# Substitutions in a helical minibinder against a Uma2 family endonuclease

The binder covers a surface of loops, short helical segments and a little strand on a Uma2 family endonuclease from an unclassified Microcoleus. This surface mixes hydrophobic side chains with charged groups and exposed backbone.

Target sequence: MKIQGTDYATAIVLIQKLLEKLLGDEVLVRVELPIQLGDAQAKPSIAVVMPDALRYTDRHPIASEIYLLIEIVDGTLQNDCETQGDIYAASQIDDFWVLDIHQRQLHVFREPSDDGYRSQMILSEDSTVALSAFSKCTFCVREMLQAVAAL

Starting binder sequence: MTERELARRHFREHVRDERRFLRRLYREANAEFERRLEALAREQGIPPEEVSEEALRALHKEVFAEPDRRIARFDRAYARRYERELRRLR

Co-folded model of the target and the binder:
């Protein structure tokens, strides 16, 4: 069953605005756009990438250009997220987050290996987080969810 | 820590260092692109936002040639290194 609805779309908008404000010109925030992982493509909910001046009009970002991938889910168990996590870890993407908008939790996966991510944390909405590449730019997990919670 | 875990850690650190280098190259390329776009617009007597898409693509190709080559080389070296480390640890 696909995640469809205003809660998902709202989270996308909130995260995009939050990360653009927080990180500015240091990144380009891409929403539901492809990334190129070797010969395969993936389409994460959000990708935070190096800021190409023409915004990747001629090609998709590759693993070395990716700071963070985010998947947004509504539920605690999603087989697609486990499979995606293994692909991202094999591609050596340092920072992979899964935002569970129903449980209001952020799953943070780090330390990629051939067997998946070796570090996994679950953060409550009251916790702070930062991208590993921008460790001083912290924000509260609730900021990814605030409009969803108000509804 | 196992020999396999140490190899993964070393490889991960190398990838992180290369990504940090690429981040610097991108910052420098974006700054150069902006400078050259402003100069090109001034030469044409137009605002930068009116510079043609063809001119923007040509400028990007020149300014981002080095970052693009480095990214391609990094990806090739990364893929070979990862595969080599897995074979070594079998």
């Amino acid at each position: 069953m696909k995640i469809q609805g205003t809660d998902y779309a709202t989270a996308i908008v909130l995260i995009q605005k939050l990360l653009e404000k927080l990180l500015g010109d240091e990144v380009l925030v891409r929403v539901e756009l492809p990334i190129q992982l070797g010969d395969a493509q993936a389409k994460p909910s959000i990708a935070v990438v190096m800021p190409d001046a023409l915004r990747y009009t001629d090609r998709h970002p590759i693993a070395s250009e990716i700071y963070l991938l985010i998947e947004i889910v509504d539920g605690t168990l999603q087989n697609d997220c486990e499979t995606q996590g293994d692909i991202y870890a094999a591609s050596q993407i340092d920072d992979f987050w899964v935002l569970d908008i129903h449980q209001r939790q952020l799953h943070v996966f780090r330390e990629p290996s051939d067997d998946g991510y070796r570090s996994q944390m679950i953060l409550s909405e009251d916790s702070t987080v930062a991208l590993s590449a921008f460790s001083k730019c912290t924000f509260c997990v609730r900021e990814m969810l605030q409009a969803v919670a108000a509804l | 820590m196992t020999e396999r875990e140490l190899a993964r850690r070393h490889f991960r650190e190398h990838v992180r260092d290369e990504r940090r280098f690429l981040r610097r190259l991108y910052r420098e390329a974006n700054a150069e692109f902006e400078r050259r776009l402003e100069a090109l617009a001034r030469e044409q007597g137009i605002p930068p936002e009116e510079v043609s898409e063809e001119a923007l693509r040509a400028l990007h190709k020149e300014v981002f040639a080095e970052p693009d080559r480095r990214i391609a080389r990094f990806d090739r070296a990364y893929a070979r290194r990862y595969e080599r480390e897995l074979r070594r640890l079998r």

The 90-residue binder lays helix 1 across target Met50, Gln92, Asp94 and Phe134, while helix 2 reaches target Asp52, Leu54 and Ser64. All structures and binding changes are computed from modelled interfaces, not measured. Each mutant is compared with the parent sequence, meaning the best design up to that point, and substitutions are carried forward only where stated.

## 1. R19Y

Binder Arg19, in helix 1, forms a salt bridge with target Asp94 and hydrogen bonds to the backbone of target Ala63 and Gln92. Once R19Y is introduced, the binder is predicted to bind more loosely. The mutant cannot be placed reliably, plausibly because tyrosine lacks the charge to pair with the aspartate.

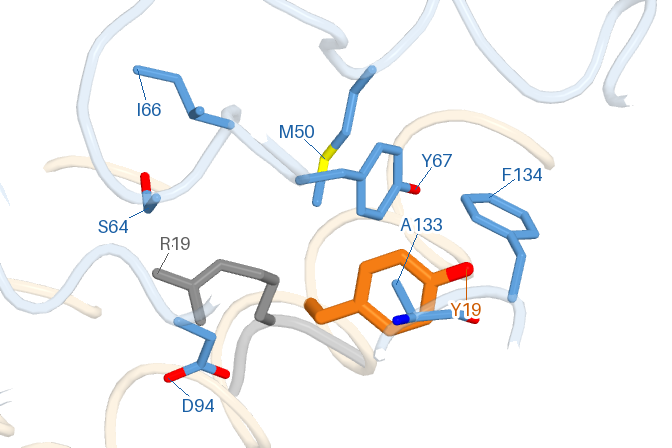
R19Y, with the old side chain in gray, the new in orange and target residues, including Ser64, Tyr67 and Asp94, in blue. In every panel, a dashed line is a polar contact in that particular model; only those that persist from model to model count as bonds in the text.

## 2. R23I

One turn along, binder Arg23 rests against target Tyr67 and Phe134 and hydrogen bonds to the Ala133 backbone. The predicted call for R23I is worse. No dependable pose emerges; isoleucine is hydrophobic but probably too short, and its side chain cannot donate a hydrogen bond.

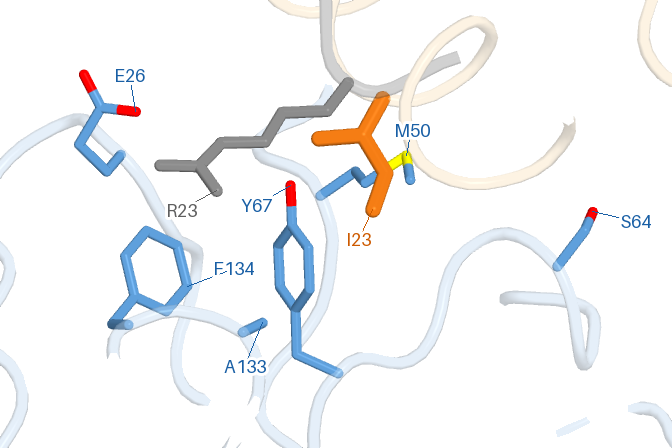
R23I beside target Tyr67, Ala133 and Phe134.

## 3. N30V, H60V and Y78N

Binder Asn30 hydrogen bonds to the backbone of target Pro51 and Ala53. In helix 2, His60 bonds to target Asp52 and touches Leu54, while binder Tyr78 bonds to the target Ser91 backbone. With N30V, H60V and Y78N, the modelled grip is worse. The pose is uncertain. Both valines remove polar groups, but no single substitution can be blamed.

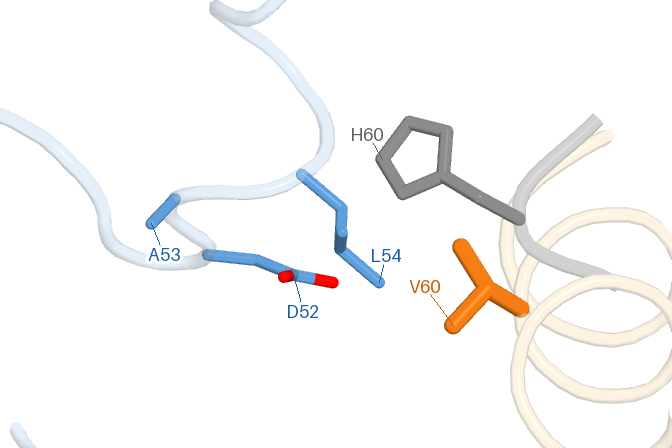
H60V beside target Asp52, Ala53 and Leu54.

## 4. R12Y, R16K and Y78I

Binder Arg12 lies against target Glu111, binder Arg16 grazes target Asp94, and binder Tyr78 bonds to the target Ser91 backbone. Together, R12Y, R16K and Y78I weaken predicted binding. No reliable complex results, and the lost charge at position 12 cannot be separated from the other changes.

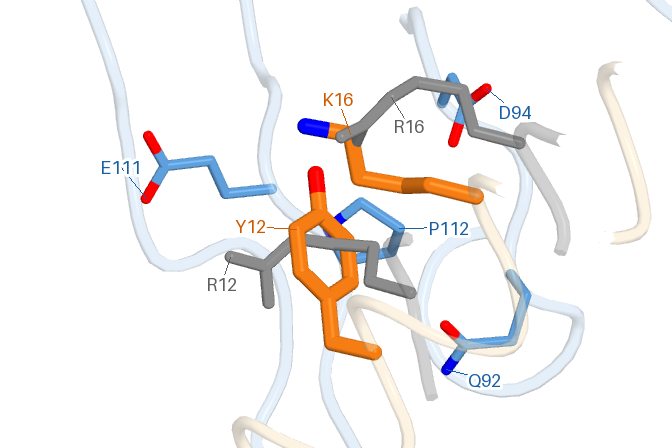
R12Y and R16K near target Gln92, Asp94 and Glu111.

## 5. L22W

Binder Leu22, in helix 1, makes hydrophobic contact with target Met50. Once L22W is made, looser binding is expected. The binder's placement becomes unclear, suggesting that the indole is too bulky here.

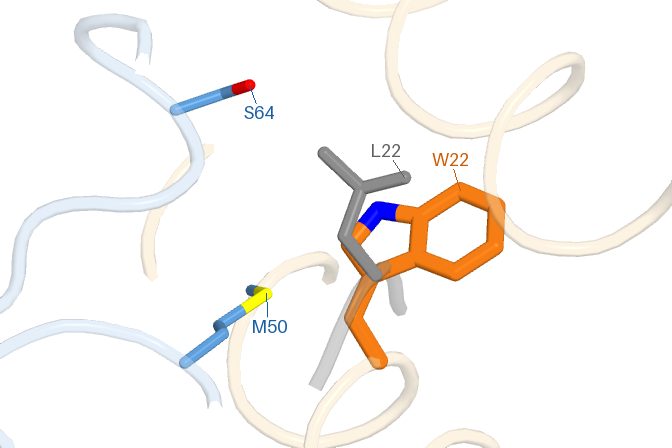
L22W beside target Met50 and Ser64.

## 6. D68E

Binder Asp68, in helix 2, only brushes target Arg59. The computed call for D68E is far better, and this mutant becomes the parent sequence.

Glu68 has no lasting target contact, but the pose shifts. Binder Phe11 gains target Ser91, and binder Val15 gains target Ala63 and Ser64. Binder Tyr26, Phe64 and Ile71 lose target Pro51, Ala53 and Ile62, respectively. Better seating of helix 1 may underlie the gain, although the contacts do not explain how glutamate brings it about.

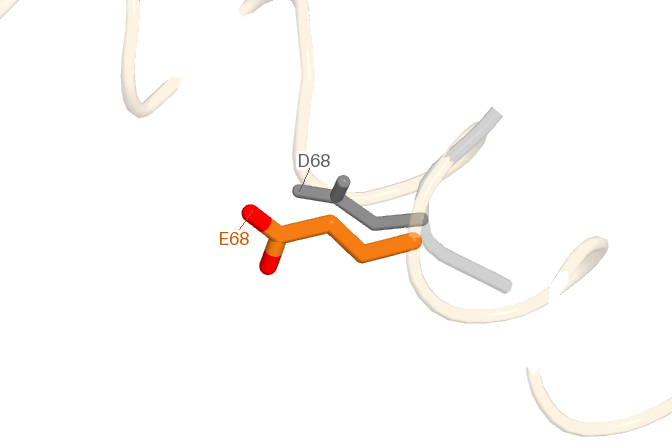
D68E, with no target residue near enough to draw.

## 7. R24E

Binder Arg24, in helix 1, has no persistent target partner. With R24E, the binder is predicted to grip better, and the substitution joins the parent sequence. Glu24 also lacks a partner, so the cause may be indirect, such as reduced repulsion within this arginine-rich helix.

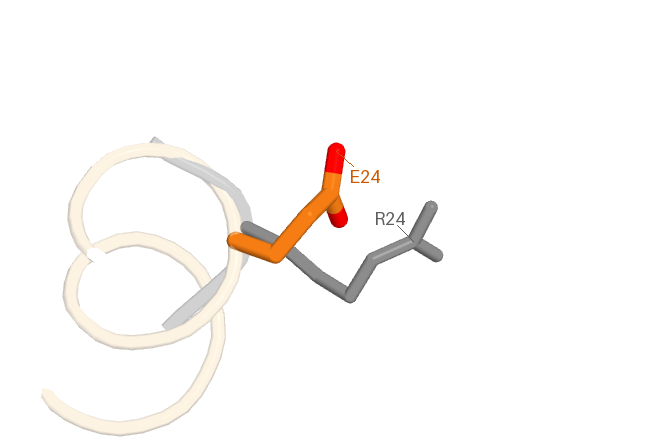
R24E, with no target residue within drawing distance.

## 8. R19K

Binder Arg19 now touches target Met50 and Ser64, pairs with Asp94, and bonds to the backbone of target Ala63, Ile66 and Gln92. R19K weakens modelled binding. Lysine retains the Ser64, Gln92 and Asp94 contacts but loses the others, and binder Val15 leaves target Ala63. In this background, arginine's broader hydrogen-bonding group appears useful.

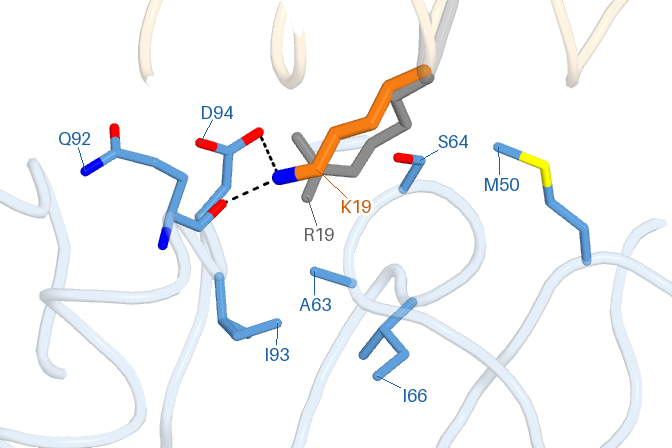
R19K among target Ala63, Ile66, Gln92 and Asp94.

## 9. R12Y

In the parent sequence, Arg12 leans on target Gln92. Once R12Y is introduced alone, predicted binding is far looser. No trustworthy pose remains. A flexible cation probably suits this acidic neighborhood better than a rigid ring.

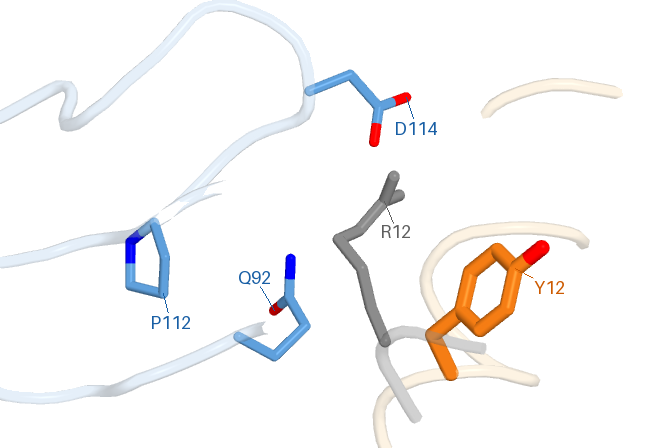
R12Y near target Gln92, Pro112 and Asp114.

## 10. N30M

Binder Asn30 ties helix 1 to the backbone of target Pro51 and Ala53. For N30M, the predicted call is far worse. The binder has no well-defined placement, consistent with methionine's inability to replace the amide's hydrogen bonds.

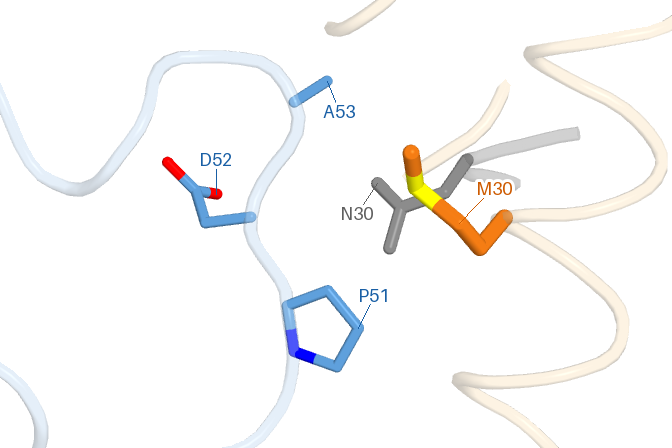
N30M beside target Pro51, Asp52 and Ala53.

## 11. R4K, R19K and E68D

Binder Arg4 and Glu68 make no sustained target contact, whereas binder Arg19 engages target Asp94 and nearby backbone. With R4K, R19K and E68D, the computed grip is better, and all three enter the parent sequence.

Binder Lys4 remains unengaged, and Lys19 holds target Ser64, Gln92 and Asp94. The restored Asp68 forms a salt bridge with target Arg55. Binder Tyr26 trades its hydrogen bond to target Arg59 for bonding and packing with Arg55, and binder Arg57 meets target Leu54. Since R19K alone is unfavorable, the network around Arg55 may compensate, though no substitution can be credited individually.

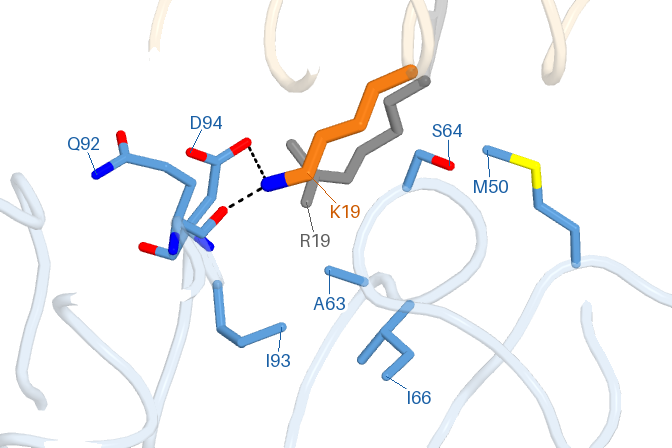
R19K among target Ser64, Gln92 and Asp94.

## 12. K19R, R23A and E24R

Binder Lys19 pairs with target Asp94, binder Arg23 contacts target Tyr67, Ala133 and Phe134, and binder Glu24 has no regular partner. K19R, R23A and E24R together greatly weaken predicted binding. The pose is unresolved. Truncating Arg23 is a plausible cause, given R23I, but the two reversions may contribute.

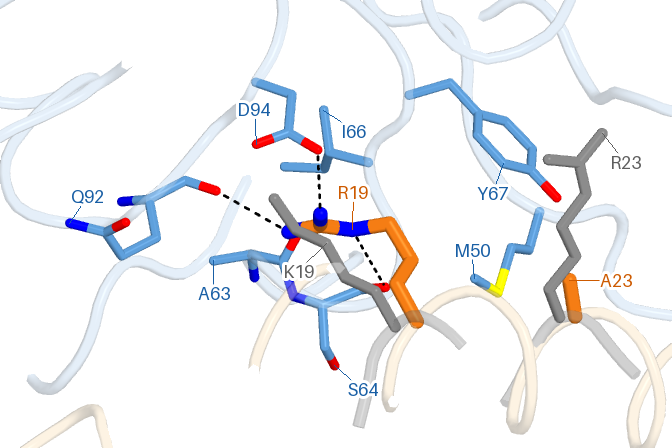
K19R and R23A near target Tyr67, Gln92 and Asp94.

## 13. K19Y

Binder Lys19 bonds to the target Gln92 backbone as well as pairing with Asp94. Once K19Y is made, the binder is expected to bind far more loosely. As with R19Y, no credible pose is found, again suggesting a need for positive charge.

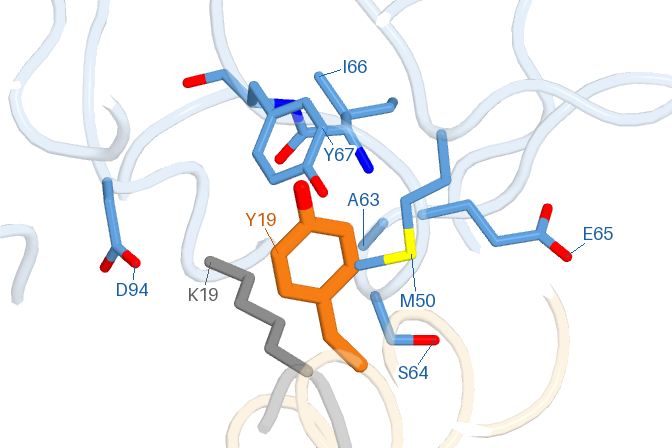
K19Y near target Ser64, Tyr67 and Asp94.

## 14. Y26H, F33M and D68E

Binder Tyr26 lies against target Met50 and hydrogen bonds to target Arg55 and Glu65. Binder Phe33 covers target Ala53, and binder Asp68 pairs with target Arg55. The modelled call for Y26H, F33M and D68E is far worse.

Binder His26 keeps target Met50 and Glu65 and adds a bond to the Pro51 backbone, while binder Met33 keeps target Ala53. Neither His26 nor Glu68 holds target Arg55. Binder Arg23 gains target Met50 but loses its backbone bond, and binder Arg12 and Val15 lose target Asp114 and Ser64, respectively. Releasing Arg55 may explain why D68E, favorable earlier, brings no evident benefit here, but its effect is not isolated.

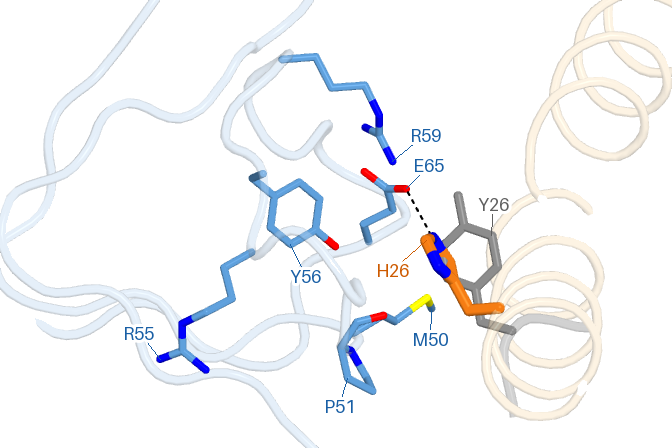
Y26H among target Met50, Pro51, Arg55 and Glu65.

## 15. R12L

Binder Arg12 touches target Gln92 and forms a salt bridge with target Asp114. With R12L, the predicted grip is far worse. The mutant has no secure placement; like tyrosine, leucine probably fails to complement the nearby negative charge.

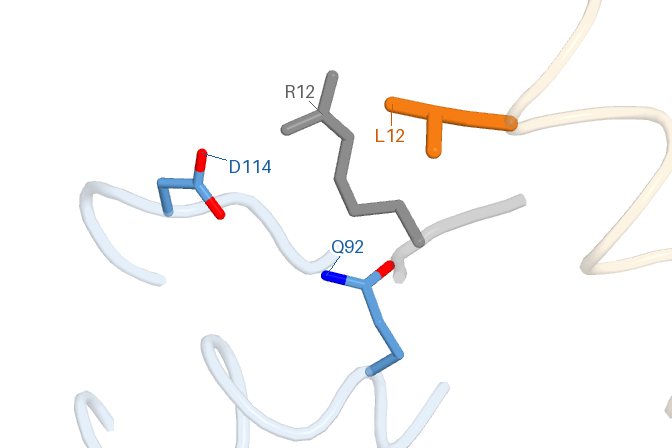
R12L beside target Gln92 and Asp114.

## 16. E18G

Binder Glu18 sits against target Ser64 and hydrogen bonds to it. E18G sharply weakens computed binding. The complex is poorly defined. Glycine removes the contacting side chain and may also destabilize helix 1.

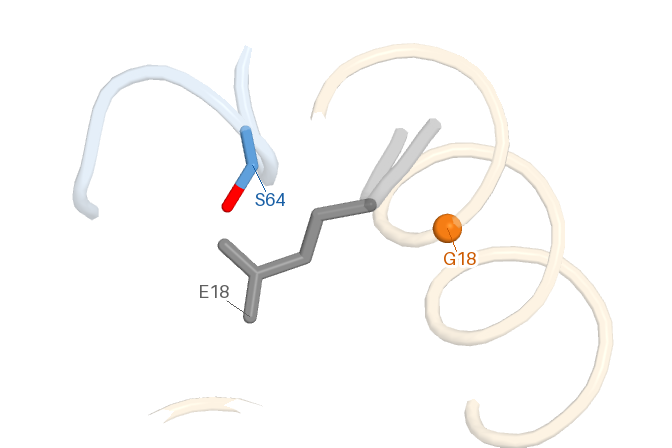
E18G beside target Ser64.

## 17. V15N

Binder Val15, in helix 1, nestles against target Ser64 and Gln92. Once V15N is introduced, modelled binding is looser. Asparagine keeps only the Gln92 contact, suggesting that a compact nonpolar group fills this space better.

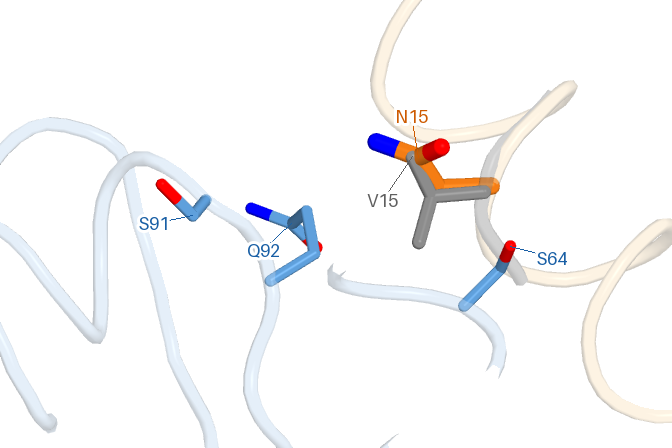
V15N near target Ser64, Ser91 and Gln92.

## 18. R23E

Binder Arg23 stretches across target Tyr67 and Phe134 to the Ala133 backbone. The predicted call for R23E is far worse. No convincing pose results, probably because glutamate, like isoleucine and alanine, lacks both arginine's reach and its hydrogen-bond donors.

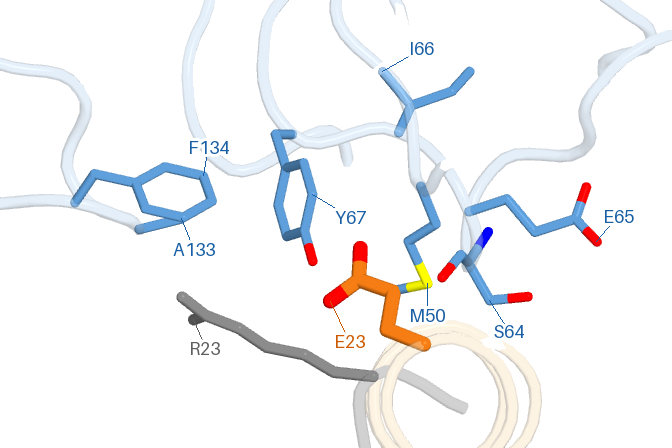
R23E beside target Tyr67, Ala133 and Phe134.

## The best design and the target's preferences

Mutant 11 is the best design, with predicted binding far better than that of the start. It carries R4K, R19K and R24E, position 68 having returned to aspartate, and its interface is modelled with confidence.

Final binder sequence: MTEKELARRHFREHVRDEKRFLRELYREANAEFERRLEALAREQGIPPEEVSEEALRALHKEVFAEPDRRIARFDRAYARRYERELRRLR

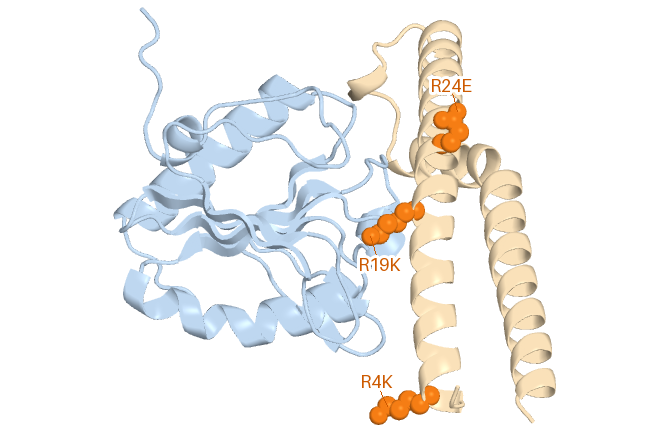
The final complex, with the target in pale blue, the binder in pale orange and side chains that differ from the start as orange spheres.

The predictions favor an interface carried mainly by helix 1, with long cationic side chains at three positions. Binder Arg12 meets target Gln92 and Asp114, lysine or arginine at binder position 19 pairs with target Asp94, and binder Arg23 spans target Tyr67, Ala133 and Phe134. Modest hydrophobic residues suit binder positions 15 and 22, against target Ser64 and Met50. Binder Glu18 and Asn30 supply hydrogen bonds to target Ser64 and the Pro51 backbone. Binder Tyr26 and Asp68 at target Arg55, and binder His60 at target Asp52, also appear useful, although that evidence comes from combined substitutions.

The predictions disfavor removing the positive charge at binder positions 12, 19 or 23, and placing asparagine at 15, glycine at 18, tryptophan at 22 or methionine at 30. The preference between lysine and arginine at 19, and between aspartate and glutamate at 68, appears to depend on the rest of the sequence, so these positions are best evaluated together.